# Designing a minibinder for a helix-turn-helix protein

The target is a helix-turn-helix domain-containing protein from Pseudomonadaceae.

Target sequence: MAHADKPAEAALIGRRLYEERKKAGLTQEQCAEVGGVKRRTQIAYERGESAPDALYLYRLHNYSGGANRIDIFYVVTGRRVLFATRSFG

Starting binder: MEEEAAEEAAERAREMLEALESNPEIREQREALNALRAYLERQADSGDSEEEKELIRKMIDSFEKEFRQSVLEYVKELSQ

The predicted pose of the binder on its target:
């Protein structure tokens, strides 16, 4: 299996992206618009069928219009960062 | 224009970050940044676009700056 971690990584990324989108109060269509992708692409990301690219992630990171910010560090890595919100601990 | 002043400022910042990275919460944030960097660099290595590589470089630089600023903010909060 050339990329055994790719299906698992994409699935985890998709699940965490779904979580962050819901916390931000965005529909899939709205999140796709923020990220500059088609709605079908957003759905594919959340299903783990493809992995988000850099431009999409950067746009989500810079988006400030939702109820909560989208933590792209959590989406990609499963780890949270506080510097995007403020101080540590 | 003094290279020594710039080097001293950079070294002081690095020393402060190293001291703060002994903090488990700060270390977790550094690890998250490192993991995101690795993800983005894999994308740059697999792509042929110089525009994409430049975007990724700018993103990483921006995140490193944000991390350093947040650590400095934390230090200021400790000193009150």
């Amino acid at each position: 299996m050339a990329h055994a971690d790719k299906p698992a990584e994409a699935a985890l990324i998709g699940r965490r992206l779904y979580e962050e989108r819901k916390k931000a109060g965005l529909t899939q269509e709205q999140c796709a618009e923020v990220g500059g992708v088609k709605r079908r692409t957003q759905i594919a990301y959340e299903r783990g069928e493809s992995a988000p690219d850099a431009l999409y992630l950067y746009r989500l990171h810079n988006y400030s219009g939702g109820a909560n910010r989208i933590d792209i560090f959590y989406v990609v890595t499963g780890r949270r960062v506080l510097f995007a919100t403020r101080s540590f601990g | 224009m003094e290279e020594e002043a710039a080097e001293e400022a950079a070294e002081r910042a690095r020393e402060m970050l190293e001291a703060l990275e002994s903090n488990p919460e700060i270390r977790e944030q550094r690890e998250a940044l490192n993991a995101l960097r690795a993800y983005l660099e894999r994308q740059a290595d697999s792509g042929d676009s110089e525009e994409e590589k430049e975007l990724i470089r700018k993103m990483i630089d921006s995140f490193e700056k944000e991390f350093r600023q947040s650590v400095l903010e934390y230090v200021k909060e400790l000193s009150q």

Every structure and every change in binding described here is a computer prediction, not a measurement.

## The facing surfaces of binder helices 2 and 3

What happens when the binder takes Ala32Ile/Leu55Gln/Met59Leu? It is predicted to bind better and becomes the running best. In helix 2, Ala32 touched only target Arg79, whereas isoleucine also reaches Phe73, Thr77 and Val81, plausibly covering more nonpolar surface. In helix 3, binder Gln55 trades target Ala54 and Leu55 for Tyr58, while binder Leu59 keeps target Tyr58 and trades Ala54 for His61. No single substitution can claim the gain.

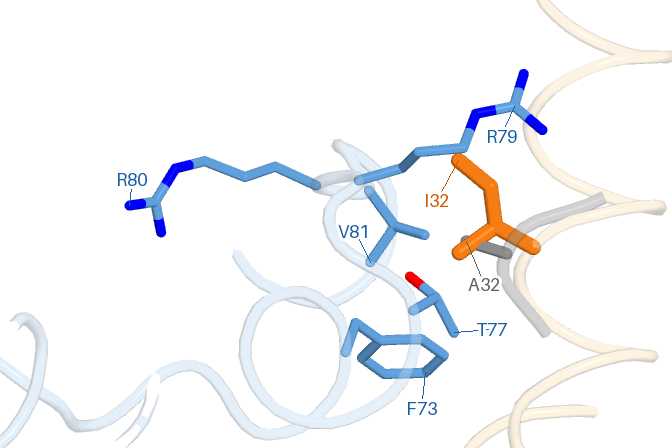
Ala32Ile near target Phe73, Thr77, Arg79 and Val81, with the old side chain gray, the new one orange and target residues blue. Dashes in these pictures mark polar contacts in a single prediction; the discussion ignores those that don't recur across predictions.

How does Tyr39Phe/Leu59Arg/Glu66Ala compare? The modelled interaction gets much weaker. Without its hydroxyl, binder residue 39 loses a hydrogen bond to the backbone of target Pro52, along with its contact with Leu57. The binder's new Arg59 gives up target His61 and brings a charge where leucine sat, while its Ala66 picks up target Phe88. The lost bond and the added charge are both suspects.

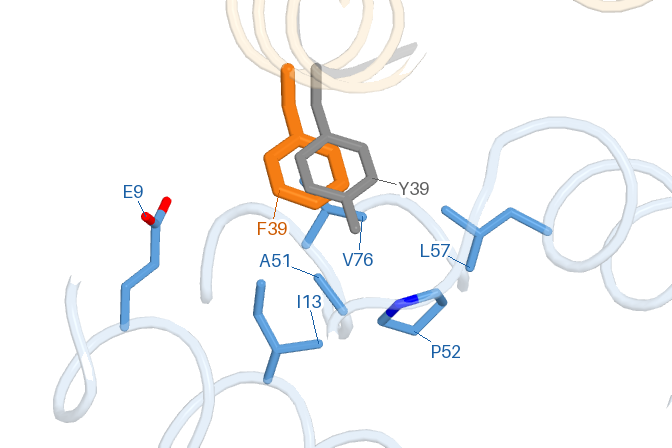
Tyr39Phe beside target Ile13, Pro52, Leu57 and Val76.

What about Glu52Ala/Ile56Arg/Glu66Ser, all in helix 3? This variant is a poorer predicted binder. Binder Ile56 lay against target Ala54 and Tyr58, but arginine only grazes Ala54, suggesting that a compact nonpolar group fits better. Binder Ala52 leaves target Leu55, and binder position 66 stays marginal.

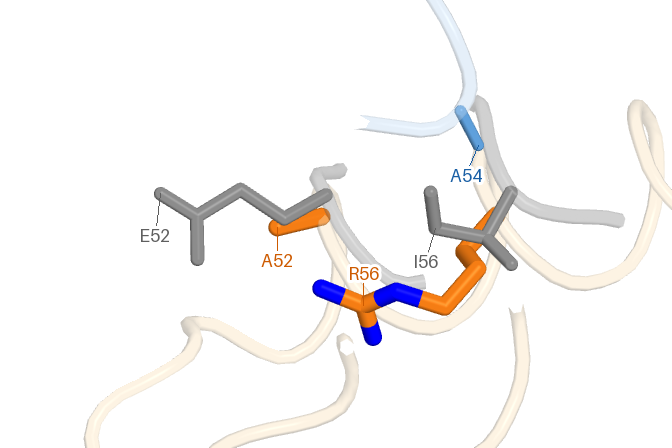
Ile56Arg and Glu52Ala near target Ala54, with the old binder laid onto the new pose.

## Helix 2 near target Thr77 and Arg79

Does Glu31Gln, which removes one charge, matter? The design is superior by the score and becomes the running best. Binder Glu31 only brushed target Arg79, and glutamine has no lasting partner. Farther along, binder Gln43 gains a backbone-to-backbone hydrogen bond with target Ala54. The contacts at position 31 do not explain the improvement.

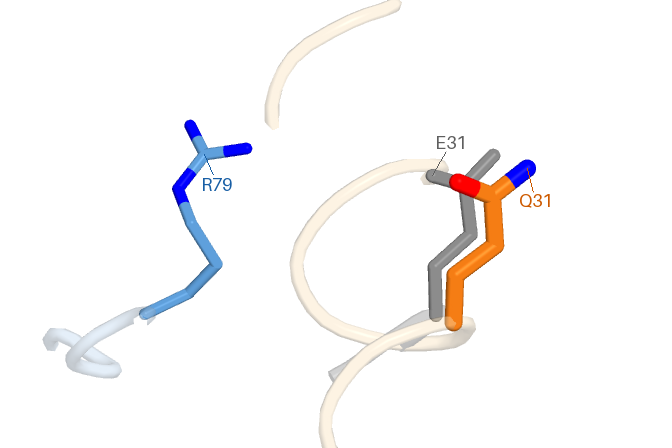
Glu31Gln beside target Arg79.

And Ala35Gly, one helical turn away? It is predicted to bind far worse. Both residues merely skim target Thr77, yet binder Leu40 loses target Leu57, and the new backbone bond to target Ala54 disappears. Glycine's flexibility tends to destabilize helices, so the cost may lie in how helix 2 holds its other side chains.

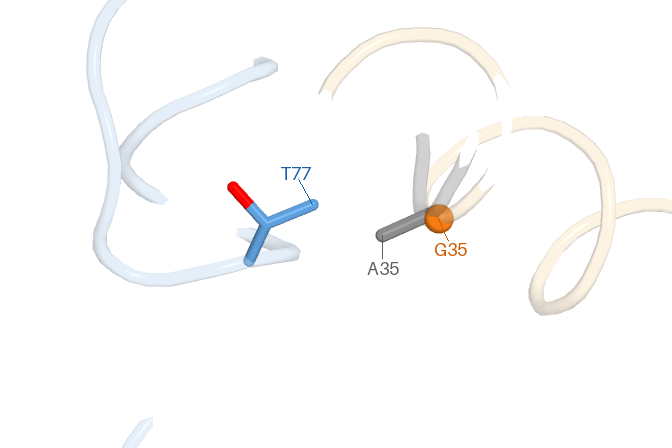
Ala35Gly beside target Thr77.

## Helix 3 and its neighbours

Where does Leu40Met/Leu59Ala/Phe67His lead? The result is far inferior by the score. Binder Met40 keeps target Ala54 but misses Leu57, and binder Ala59 keeps target Tyr58 but falls short of His61. Binder His67, more polar than phenylalanine, hardly meets target Phe83. Three packing sites thin out together, so their shares of the loss are unknown.

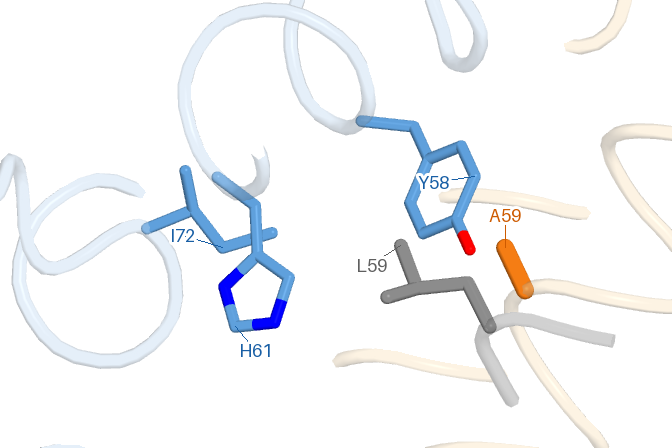
Leu59Ala near target Tyr58, His61 and Ile72.

What does Glu52Ala do alone in this round? The modelled interaction is about as strong as before, and the running best keeps its glutamate. Binder Glu52 here forms a salt bridge with target Arg59, which alanine gives up while still touching target Leu55. The bridge seems to add little, perhaps because water competes for both charges. That also casts suspicion on the other two substitutions in the earlier Glu52Ala combination.

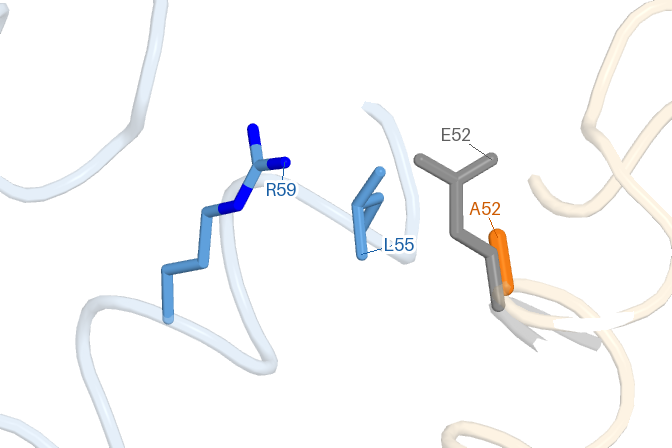
Glu52Ala beside target Leu55 and Arg59.

How does the binder respond to Phe63Leu? It is predicted to bind worse. Binder Phe63 spans target His61, Ile72 and Phe73, whereas leucine reaches only Phe73. Both side chains are hydrophobic, so the size and flat shape of the ring probably matter.

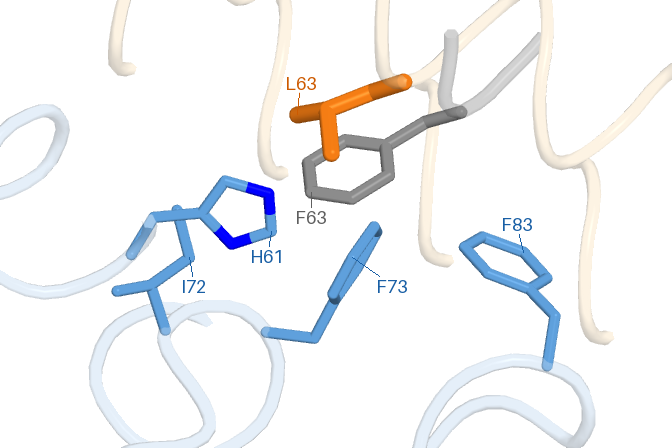
Phe63Leu among target His61, Ile72, Phe73 and Phe83.

What comes of Ala35Leu/Glu52Gly/Ile56Leu? The modelled interaction gets weaker. Binder Leu35 now rests on target Thr77, but binder Gly52 hardly touches the target and Leu56 loses target Tyr58. The binder also settles differently, with its Ile32 and Leu33 both leaving target Phe73. One added contact apparently cannot pay for the disturbed packing.

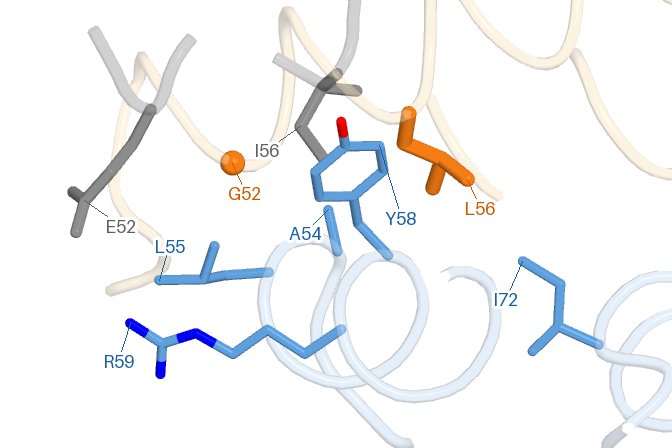
Ile56Leu and Glu52Gly near target Ala54, Leu55, Tyr58 and Arg59.

## Along helix 2 and beside the target's tail

How does Gln29Glu/Phe63Met/Phe67Glu fare? It is a much poorer predicted binder. Binder Glu29 adds hydrogen bonds to the backbone of target Leu82 and Phe83. However, binder Met63 retains only target Phe73, just as leucine did, and binder Glu67 scarcely reaches target Phe83. Losing two aromatic rings may outweigh the new bonds, though the added charges could also contribute.

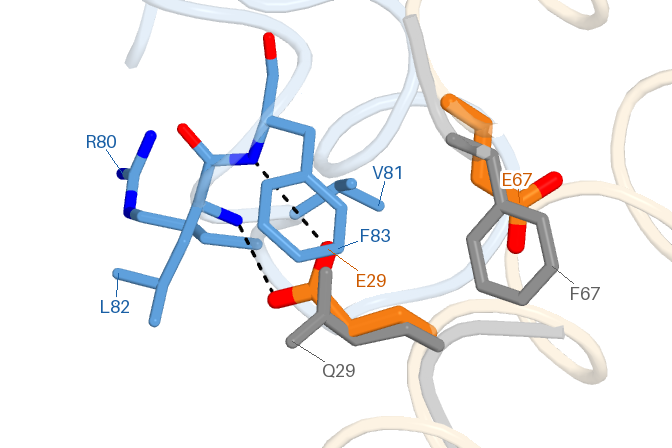
Gln29Glu and Phe67Glu near target Val81, Leu82 and Phe83.

What follows from Ile32Arg/Tyr39Glu/Leu40Ala? The design is predicted to bind far worse, and it cannot be placed reliably on the target, so its new contacts are unknown. The original three residues covered a largely nonpolar stretch including target Ile13, Leu57, Phe73, Val76 and Val81. Two charged side chains and a short one are probably poor replacements on such a surface.

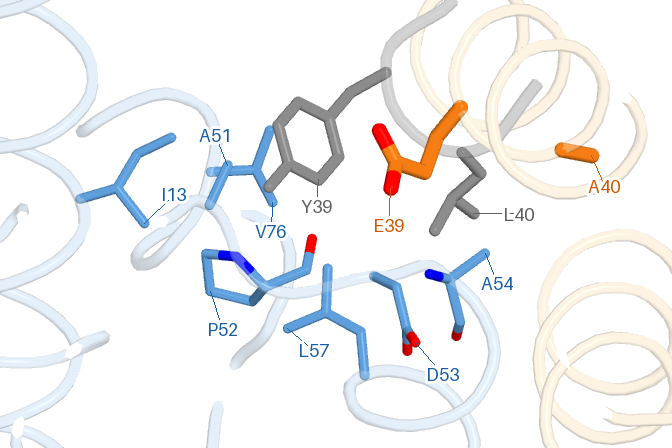
Tyr39Glu and Leu40Ala near target Ile13, Pro52, Ala54 and Leu57, with the variant laid onto the earlier design's pose.

What does a ring do in Gln29Tyr? This design is inferior by the score. Binder Gln29 touched target Phe83, and tyrosine adds Val81. But the binder shifts, its Leu33 leaving target Phe73 and Phe83 and its Leu40 leaving target Leu57. The bulk seems to be accommodated at the expense of existing packing.

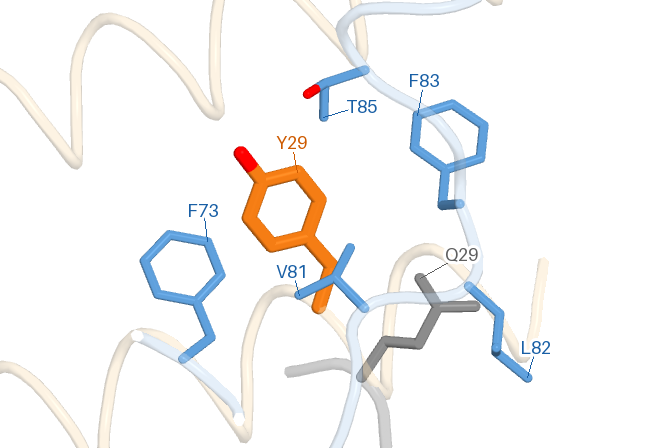
Gln29Tyr near target Phe73, Val81, Leu82 and Phe83.

Is Gln29Phe any different? The modelled interaction is much weaker than in the running best. This ring also meets target Val81 and Phe83, and again binder Leu33 loses target Phe83 and binder Leu40 loses target Leu57. Three other binder residues gain contact with Phe83, to no avail. Both rounds suggest that a ring crowds this site, though the contacts do not clearly explain why phenylalanine costs more.

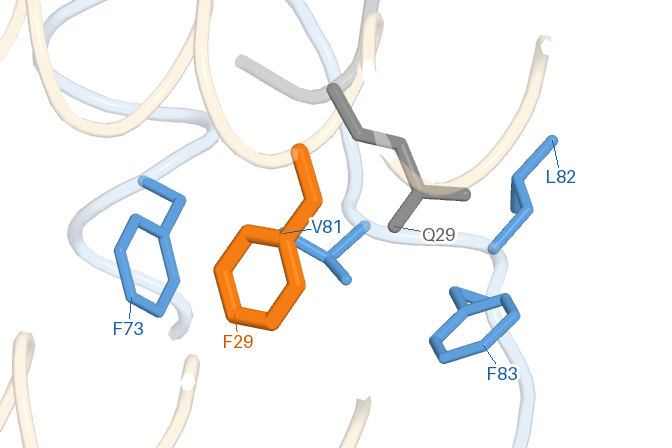
Gln29Phe near target Phe73, Val81, Leu82 and Phe83.

What is the effect of Gln29Asn/Gln43Arg/Lys58Glu? The variant is a better predicted binder and takes over as the running best. Binder Asn29 fits against target Val81, Leu82, Phe83 and Phe88, hydrogen-bonding to the backbone of Leu82 and Phe83, as glutamate did but without a charge. Binder Arg43 keeps glutamine's contacts and adds a salt bridge with target Asp53 and a hydrogen bond to the backbone of Ala51. Binder position 58 makes no persistent contact before or after. Both ends of helix 2 look better anchored, but no round separates these substitutions.

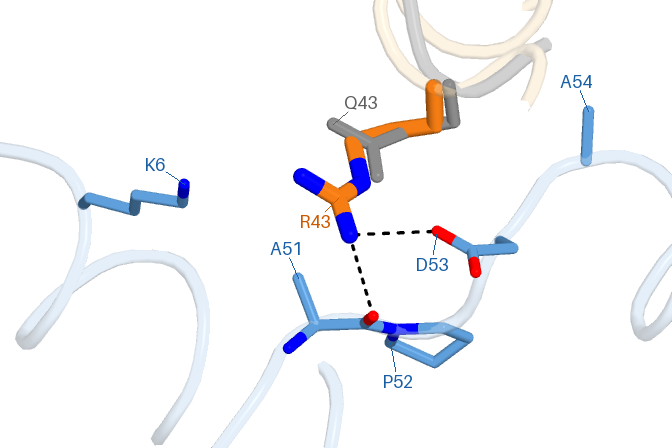
Gln43Arg near target Ala51, Pro52, Asp53 and Ala54.

## Around the turn between the helices

Does the isomer swap Leu40Ile register? The design is predicted to bind worse. Binder Leu40 sat against target Ala54 and Leu57, while isoleucine only skims Ala54. Far away, binder Glu25 and Ile26 lose contacts with the target's tail. Methionine also missed Leu57, so leucine's particular branching may be what fits.

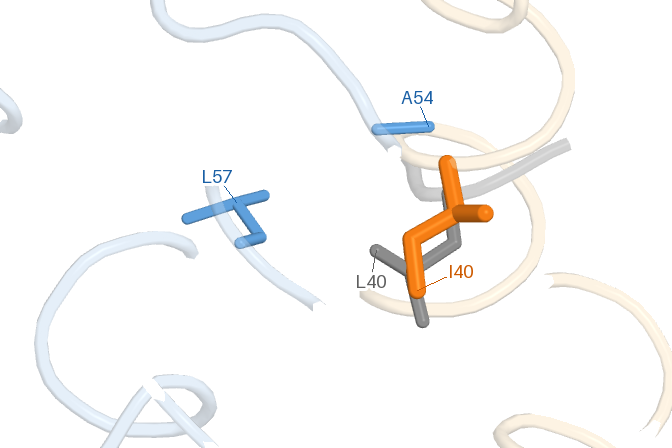
Leu40Ile beside target Ala54 and Leu57.

And what of Ala44Gly/Glu52Val/Glu73Asp? The modelled interaction weakens. In the binder's loop, Gly44 loses alanine's faint contact with target Ala54. Binder Val52 keeps target Leu55 without the salt bridge, and binder Asp73 newly touches target Thr85, while binder Asn29 loses its bond to the backbone of target Phe83. Since removing the bridge earlier cost little, added flexibility or the loosened tail seems a likelier cause.

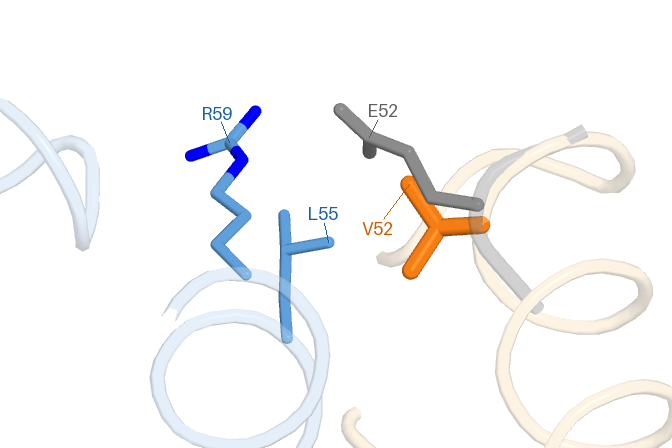
Glu52Val beside target Leu55 and Arg59.

## What the target wants from a binder

The best design overall carries Gln29Asn/Glu31Gln/Ala32Ile/Gln43Arg/Leu55Gln/Lys58Glu/Met59Leu. It is predicted to bind far better than the starting binder, with a confidently modelled interface.

Final binder: MEEEAAEEAAERAREMLEALESNPEIRENRQILNALRAYLERRADSGDSEEEKEQIRELIDSFEKEFRQSVLEYVKELSQ

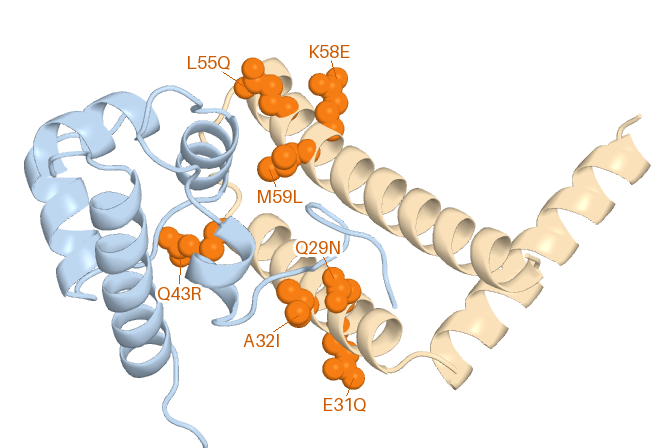
The whole final complex, with the target pale blue, the binder pale orange and side chains that differ from the start as orange spheres.

The predictions favor a closely fitted hydrophobic core. Single substitutions support binder Leu40 against target Ala54 and Leu57, and binder Phe63 against target His61, Ile72 and Phe73. Combined substitutions point, less firmly, to branched nonpolar side chains at binder positions 32, 56 and 59, and to phenylalanine at 67 against target Phe83. Binder Leu33 and Leu36 also line this core, but were never varied.

Around the core, the predictions favor polar groups that reach the target's backbone: binder Tyr39 to target Pro52, a small neutral amide at 29 to target Leu82 and Phe83, and arginine at 43 to target Ala51, with its charge paired to Asp53. Each preference rests partly on combined substitutions. Neutral glutamine is preferred to glutamate at binder position 31, while the salt bridge from position 52 appears dispensable.

The predictions argue against rings at binder position 29, glycine at 35, charges in the hydrophobic core, and even conservative replacements of Leu40 or Phe63.